Student: The target is a cupin type-2 domain-containing protein from Streptomycetaceae, with this sequence: MKVFRLDDLEAERSANQGAYLRFLTERNMSAGLYALSPGDQDTQQPHAQDEVYLVMSGRASITVGTETTHVARGTVVYVPAGVPHRFHHITEELRVMVVFSPPEA

The starting nanobody, numbered sequentially along its chain, is: QVQLQESGGGLVQAGGSLRLSCAASGNISNIVYSGWYRQAPGKEREFVAGIDSKGITYYADSVKGRFTISRDNAKNTVYLQMNSLKPEDTAVYYCAVWVADPDDPDIWDAYWGQGTQVTVSS

Here is the predicted structure of the unmutated complex.
Amino acid sequence: MKVFRLDDLEAERSANQGAYLRFLTERNMSAGLYALSPGDQDTQQPHAQDEVYLVMSGRASITVGTETTHVARGTVVYVPAGVPHRFHHITEELRVMVVFSPPEA
Amino acid sequence: QVQLQESGGGLVQAGGSLRLSCAASGNISNIVYSGWYRQAPGKEREFVAGIDSKGITYYADSVKGRFTISRDNAKNTVYLQMNSLKPEDTAVYYCAVWVADPDDPDIWDAYWGQGTQVTVSS
């Protein structure tokens, strides 16, 4: 069993001064914590993995392919493999948990 | 505003190779991502390979090590080299591009080719 606390992950991500912390890598999945501030550009590239985002806190929009929606705490977004996506119009500090299947390279 | 033309499909024996081409024309200056997708009969369309504006490539696990995506910017053409083909690779192959709106880079449109049939016989 592997157990993580969001507060501990956020502290680790912040101490490393990175927007993204990968905290779990297994045979069939990986997971990370992603952070964006108002005014940031989301520079992430399309992934070969299927992705699920869980918005932990903040407010923004996300575009996935040609579809755009607002996101806030509790929003879950599925992104199919190979489909470009980007968070934008960030109005409150974003913290997002992401799960990839298969695992990130 | 973007037209895509696929070519290079056909019938090949298992273990063989094919090279698909996707030529883009029209308003192509704002392409942010190009990819190959496939759809077998009775299945949903699935991702095969992609290439971003920086030239970074992405592959589905099922094709990694066998397929190679590349781009010729001078010809505005994306290629899919398919080696060690299997009967499971039989599908209609589509190229697609995502194009950023010139007035709002957060809005994208997708353009799809007509598809090219790839049939791999055992």

Tutor: Every structure and outcome here is a computed prediction, with no experimental measurement behind it.

Student: The first round swaps the binder's Asp106 to Ile, in CDR3. What happens?

Tutor: It is predicted to impair binding. Asp106 forms a salt bridge with the target's Arg86, rests against its His88 and makes a backbone hydrogen bond to its Thr63. Ile has no charge to offer the arginine, a plausible cause, but this variant cannot be placed reliably, so its contacts are unknown.

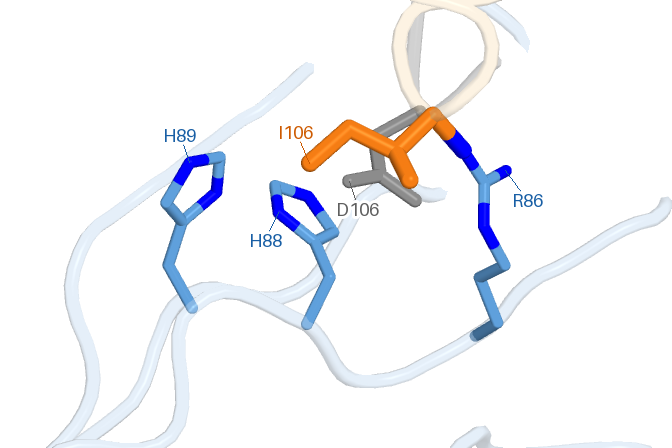
Binder Asp106 to Ile, with the old side chain gray, the new one orange, and target Arg86, His88 and His89 blue. Dashes in these pictures mark polar contacts in a single prediction; the description keeps to bonds found in a majority of the models.

Student: Back on the starting design, what about Tyr58 to Asn in CDR2?

Tutor: That outperforms the start in silico and becomes the parent, the design that further swaps build on. Tyr58 lies against the target's Gln45 and Pro46, whereas Asn hydrogen bonds to the Pro46 backbone. A short amide seems to suit this loop, even though the binder's Tyr33 loses touch with target Gly82.

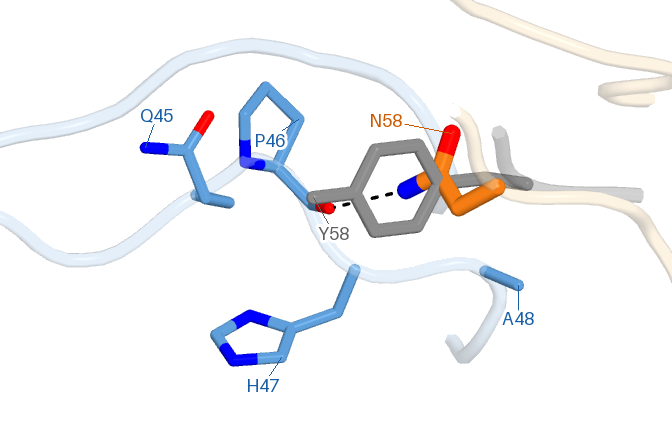
Binder Tyr58 to Asn beside target Gln45, Pro46, His47 and Ala48.

Student: How about Asp52 to Gly and Asn58 to Gly in CDR2, with Asp109 to Ser in CDR3?

Tutor: The calculation disfavors the set. The glycines give up the hydrogen bonds to target Gln45 and Pro46, and the binder's framework Tyr37 no longer rests on target Gly82. Position 109 only grazes target Thr66 either way, so I suspect CDR2, though no swap is isolated.

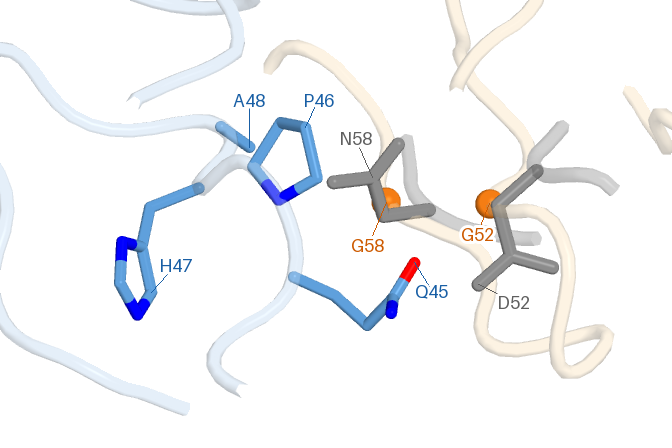
Binder Asn58 to Gly and Asp52 to Gly, with target Gln45, Pro46, His47 and Ala48.

Student: And Asp106 to Trp?

Tutor: It is a poorer predicted binder than the parent. Trp keeps the backbone hydrogen bond to target Thr63 and lies across the target's Arg86, His88 and His89, but the salt bridge is gone. A broad ring apparently cannot replace the charge pairing.

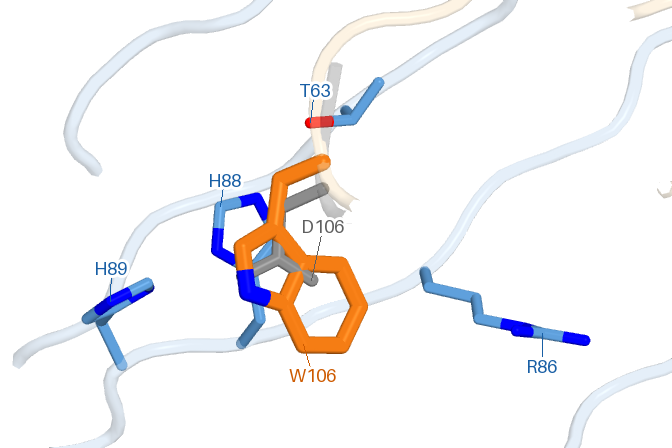
Binder Asp106 to Trp among target Thr63, Arg86, His88 and His89.

Student: What comes of Tyr33 to Phe in CDR1, together with Asp52 to Leu and Asp106 to Gly?

Tutor: They are predicted to destabilize the complex severely. In the parent, Tyr33 sits against target Pro46 and Pro84, Asp52 bonds to target Gln45, and Asp106 pairs with target Arg86. The swaps strip away a hydroxyl and both carboxylates, but with no dependable placement of the variant, I cannot say which contacts survive.

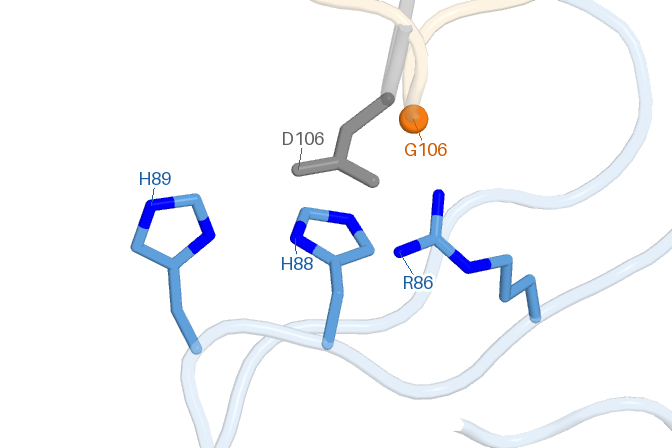
Binder Asp106 to Gly, with the variant laid onto the earlier design's pose, near target Arg86, His88 and His89.

Student: Suppose Tyr33 to Phe comes with Asp52 to Tyr and, in CDR3, Trp108 to Leu?

Tutor: That underperforms in silico. Phe33 holds on to both target prolines and adds Gly82, while Tyr52 lies against target Gln45 and hydrogen bonds to the Pro46 backbone instead. Trp108 spans the target's Thr63, Gly65, Pro84, His85 and Arg86, of which Leu keeps only Pro84. Any of these changes could be responsible.

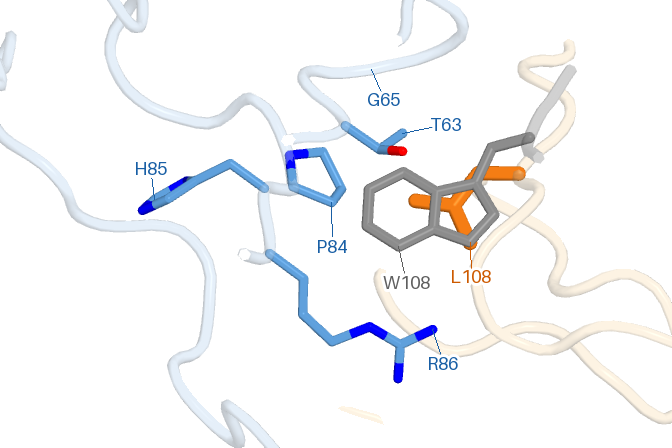
Binder Trp108 to Leu with target Thr63, Gly65, Pro84, His85 and Arg86.

Student: Next come Tyr33 to Leu, Asp52 to Ser and, in CDR2, Tyr59 to Phe.

Tutor: Together they are predicted to impair binding. Leu33 still meets the target's prolines, but Ser52 loses the hydrogen bond to target Gln45, and binder Tyr37 stops nestling against target Gly82. Either loss may matter. Position 59 only skims target Ala48 with either ring.

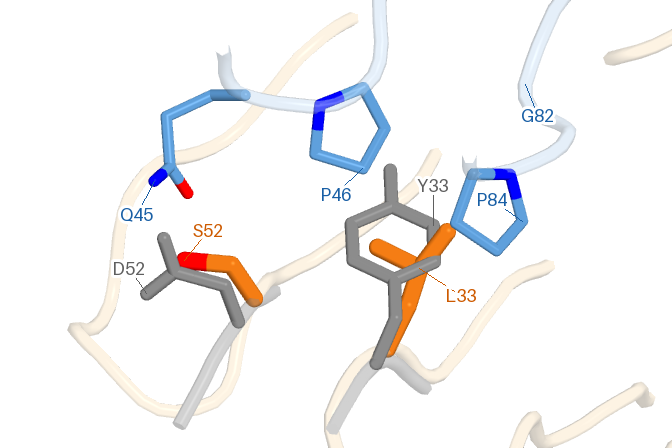
Binder Tyr33 to Leu and Asp52 to Ser, near target Gln45, Pro46, Gly82 and Pro84.

Student: What does Tyr33 to Met do alone?

Tutor: It gives a poorer predicted binder. Met reaches target Pro46 and Pro84 as Tyr does, yet binder Tyr37 again loses its close fit with target Gly82. Aromatic rings stack well against prolines, and a flexible chain may seat this patch less firmly.

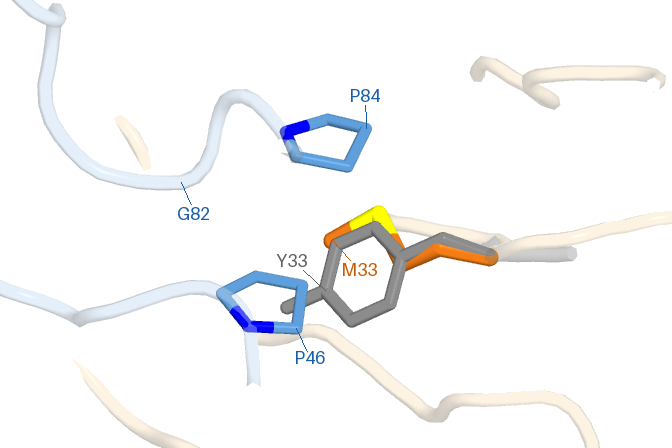
Binder Tyr33 to Met beside target Pro46, Gly82 and Pro84.

Student: And Ile107 to Leu, in CDR3?

Tutor: The calculation favors it, so this is the new parent, carrying Asn58 and Leu107. Ile has no consistent contact with the target, and Leu merely brushes its Thr63 and Thr68. Such faint contacts do not explain the gain.

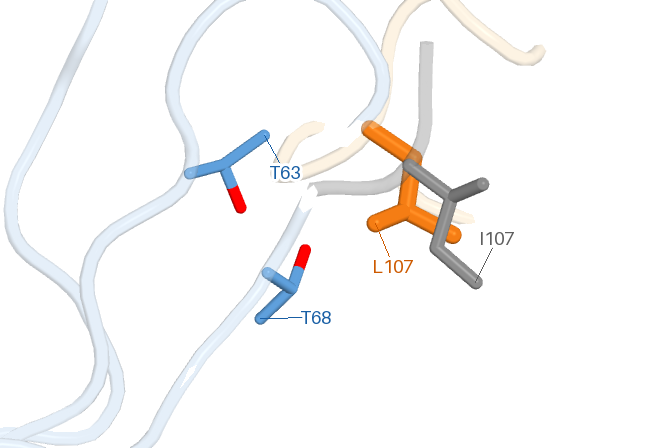
Binder Ile107 to Leu near target Thr63 and Thr68.

Student: How does Val32 to Ile fare, in CDR1?

Tutor: Predicted binding is about unchanged, and the parent stays. Val makes no lasting contact, and Ile's extra carbon only just reaches target Pro84, apparently too lightly to matter.

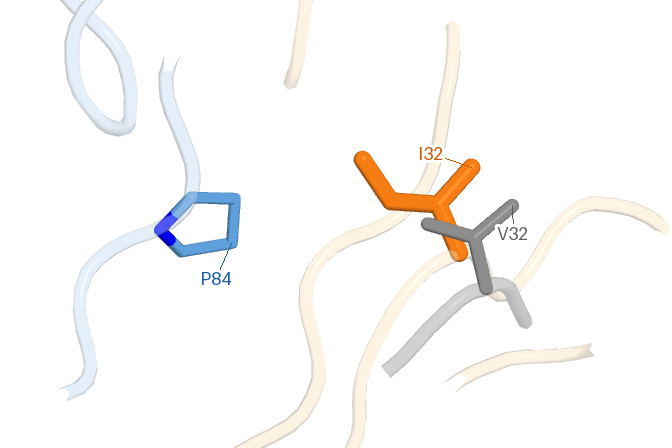
Binder Val32 to Ile near target Pro84.

Student: What about Tyr33 to Leu by itself?

Tutor: It underperforms the parent in silico by a wide margin. As with Met, contact with target Pro46 and Pro84 persists while binder Tyr37 no longer lies snugly on target Gly82. I infer that hydrophobicity is not enough here, and that tyrosine's flat shape, perhaps with its hydroxyl, matters.

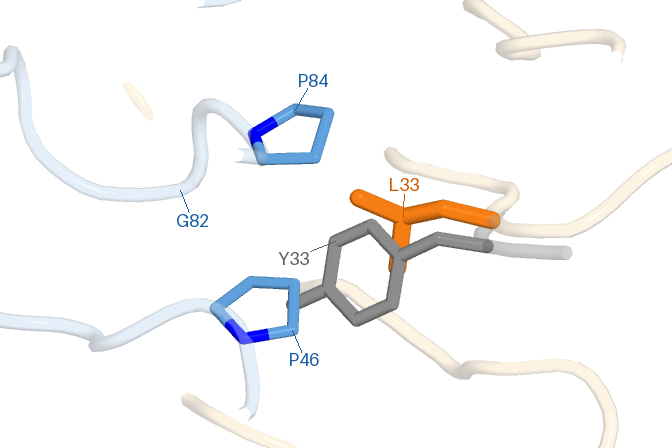
Binder Tyr33 to Leu with target Pro46, Gly82 and Pro84.

Student: And Tyr59 to Asn?

Tutor: The calculation is indifferent, so the swap is not kept. Both residues only graze target Ala48, which suggests that this ring contributes little to the interface.

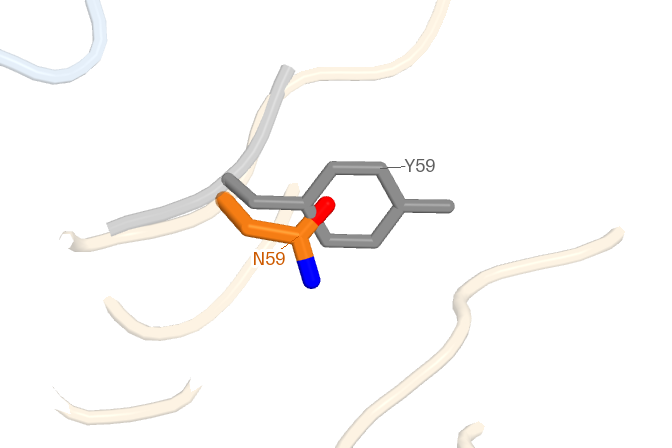
Binder Tyr59 to Asn, with no target residue close enough to draw.

Student: The next round combines Val32 to Ile, Asp52 to Asn and Trp108 to Leu. What is the result?

Tutor: It is predicted to improve binding, and all three swaps enter the parent. Asp52 has only a glancing contact with target Gln45 by this stage, whereas Asn, whose amide can both donate and accept, hydrogen bonds to it. Ile32 brushes target Pro84. Leu108 keeps the target's Gly65 and Pro84 but gives up its Thr63, His85 and Arg86. The new bond is a tempting explanation, since Ile32 alone is neutral and Leu108 appears in an earlier disfavored set, but the credit belongs to the combination.

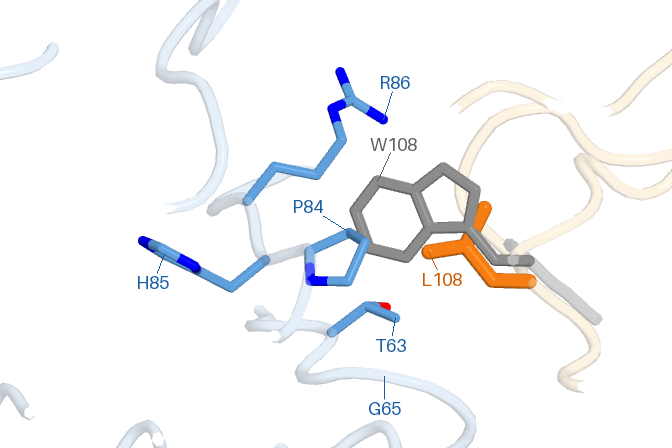
Binder Trp108 to Leu beside target Thr63, Gly65, Pro84, His85 and Arg86.

Student: What does Val99 to Arg do, in CDR3?

Tutor: It performs about level with the parent in silico and is left behind. Neither side chain engages the target consistently, so the added charge seems to find no partner there.

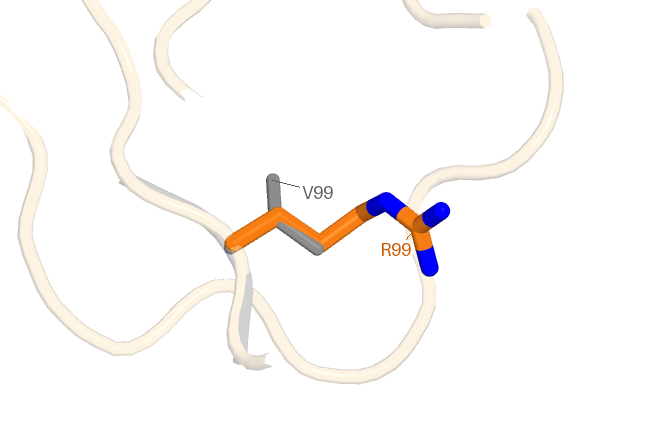
Binder Val99 to Arg, with no target residue near enough to show.

Student: Then Tyr33 to Ser, with Pro105 to Gln and Asp106 to Leu in CDR3?

Tutor: That is a far poorer predicted binder. Little Ser33 hardly reaches the target's Pro46, Gly82 and Pro84, which Tyr covers. Gln105 loses proline's faint touch on target Arg86. Leu106 leans on target Arg86 and His88 without the salt bridge or the bond to Thr63. Binder Tyr37 shifts its hydrogen bond from target Gly82 to Ala81, and binder Ile32 and Asn58 settle against target Pro84 and Ala48 respectively. Those gains probably cannot offset the losses at 33 and 106.

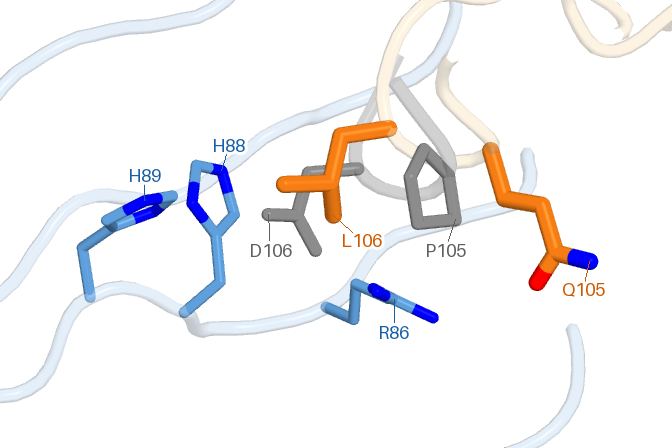
Binder Asp106 to Leu and Pro105 to Gln, with target Arg86, His88 and His89.

Student: How about Leu108 to Tyr?

Tutor: The complex is predicted to be about as stable as before, so Leu stays. Tyr adds target Thr63 and Arg86 to the existing Gly65 and Pro84 contacts, and binder Ile32 closes onto target Pro84. Covering more surface here brings no evident reward.

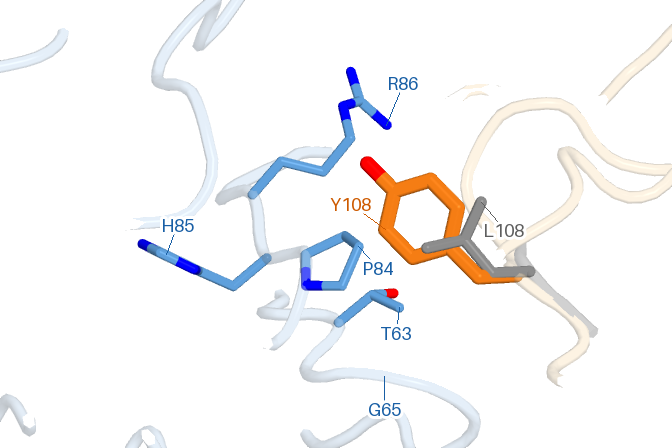
Binder Leu108 to Tyr among target Thr63, Gly65, Pro84, His85 and Arg86.

Student: And Ile28 to Val, in CDR1?

Tutor: There is no appreciable change in predicted binding, and the parent stands. Neither residue keeps contact with the target, so trimming a carbon presumably costs the interface nothing.

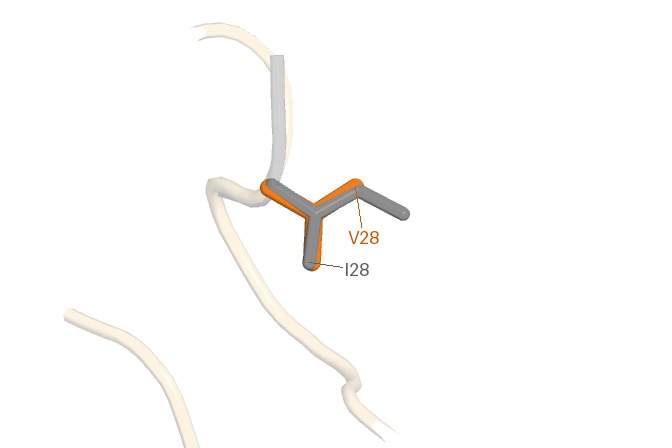
Binder Ile28 to Val, with no target residue within drawing range.

Student: What happens with Asn58 to Arg?

Tutor: It is predicted to destabilize the complex. Arg only skims target Pro46, losing Asn's hydrogen bond to that backbone. Binder Tyr33 and Leu108 also let go of target Gly82 and Gly65 respectively, although binder Asp106 gains a hydrogen bond to target His89. The long side chain seems a poor match for a site that a short amide reaches.

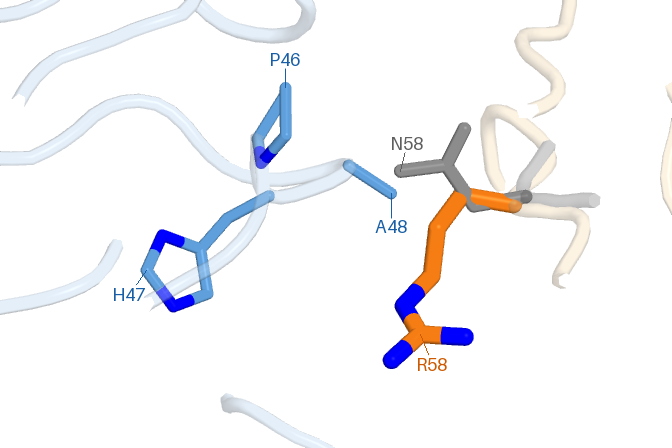
Binder Asn58 to Arg near target Pro46, His47 and Ala48.

Student: And Asn30 to Gly, in CDR1?

Tutor: The calculation has no real preference, and the swap is not adopted. Neither Asn nor Gly has a regular partner on the target, which fits that result.

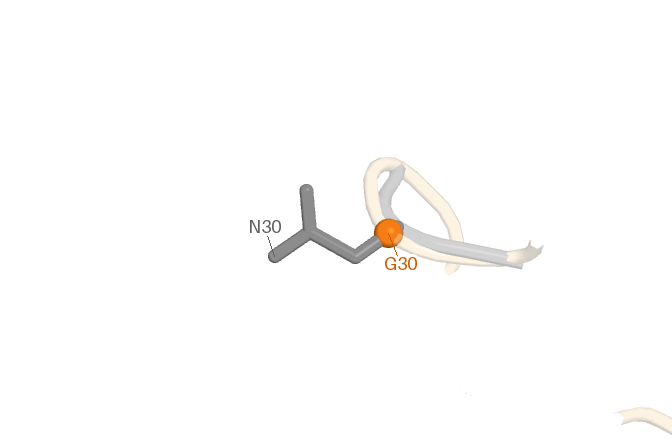
Binder Asn30 to Gly, with no target residue close enough to appear.

Student: Which design comes out best overall?

Tutor: The current parent, carrying Val32 to Ile, Asp52 to Asn, Tyr58 to Asn, Ile107 to Leu and Trp108 to Leu. It is a far better predicted binder than the start, and its interface is modelled with confidence. Its sequence is: QVQLQESGGGLVQAGGSLRLSCAASGNISNIIYSGWYRQAPGKEREFVAGINSKGITNYADSVKGRFTISRDNAKNTVYLQMNSLKPEDTAVYYCAVWVADPDDPDLLDAYWGQGTQVTVSS

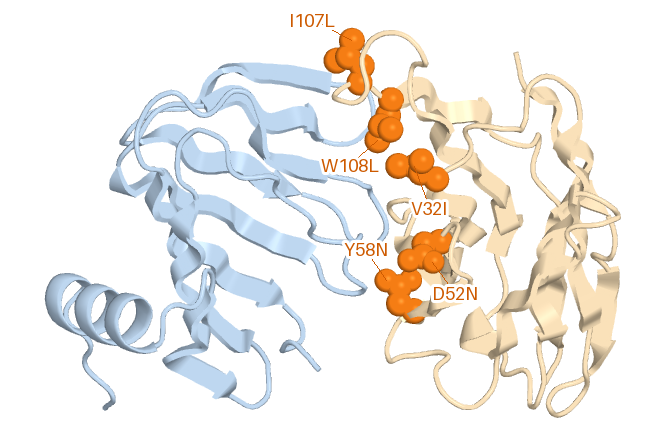
The whole final complex, with the target pale blue, the binder pale orange, and side chains that differ from the start as orange spheres.

Student: So what does this target want from a binder?

Tutor: The predictions favor aromatic side chains against its proline-bearing loops. The binder's Tyr33 covers target Pro46, Gly82 and Pro84. Alongside it, binder Tyr37 hydrogen bonds to the target's Gly82 backbone, Phe47 meets target Ala48, Ala81 and Gly82, and Trp98 meets target Gly65, Val83 and Pro84, though no round varies those three.

Around that patch they favor well-matched polar groups on the binder: Asp106 for target Arg86, Asn58 for the target's Pro46 backbone and, less certainly, Asn52 for target Gln45. At binder position 108, Leu and Tyr serve about equally against target Gly65 and Pro84, and at 107 Leu is preferred to Ile for unclear reasons.

They argue against an aliphatic or small residue at binder position 33, losing the negative charge at 106, and bulky Tyr or Arg at 58. The single swaps at 28, 30, 32, 59 and 99, which scarcely meet the target, leave predicted binding much as it is.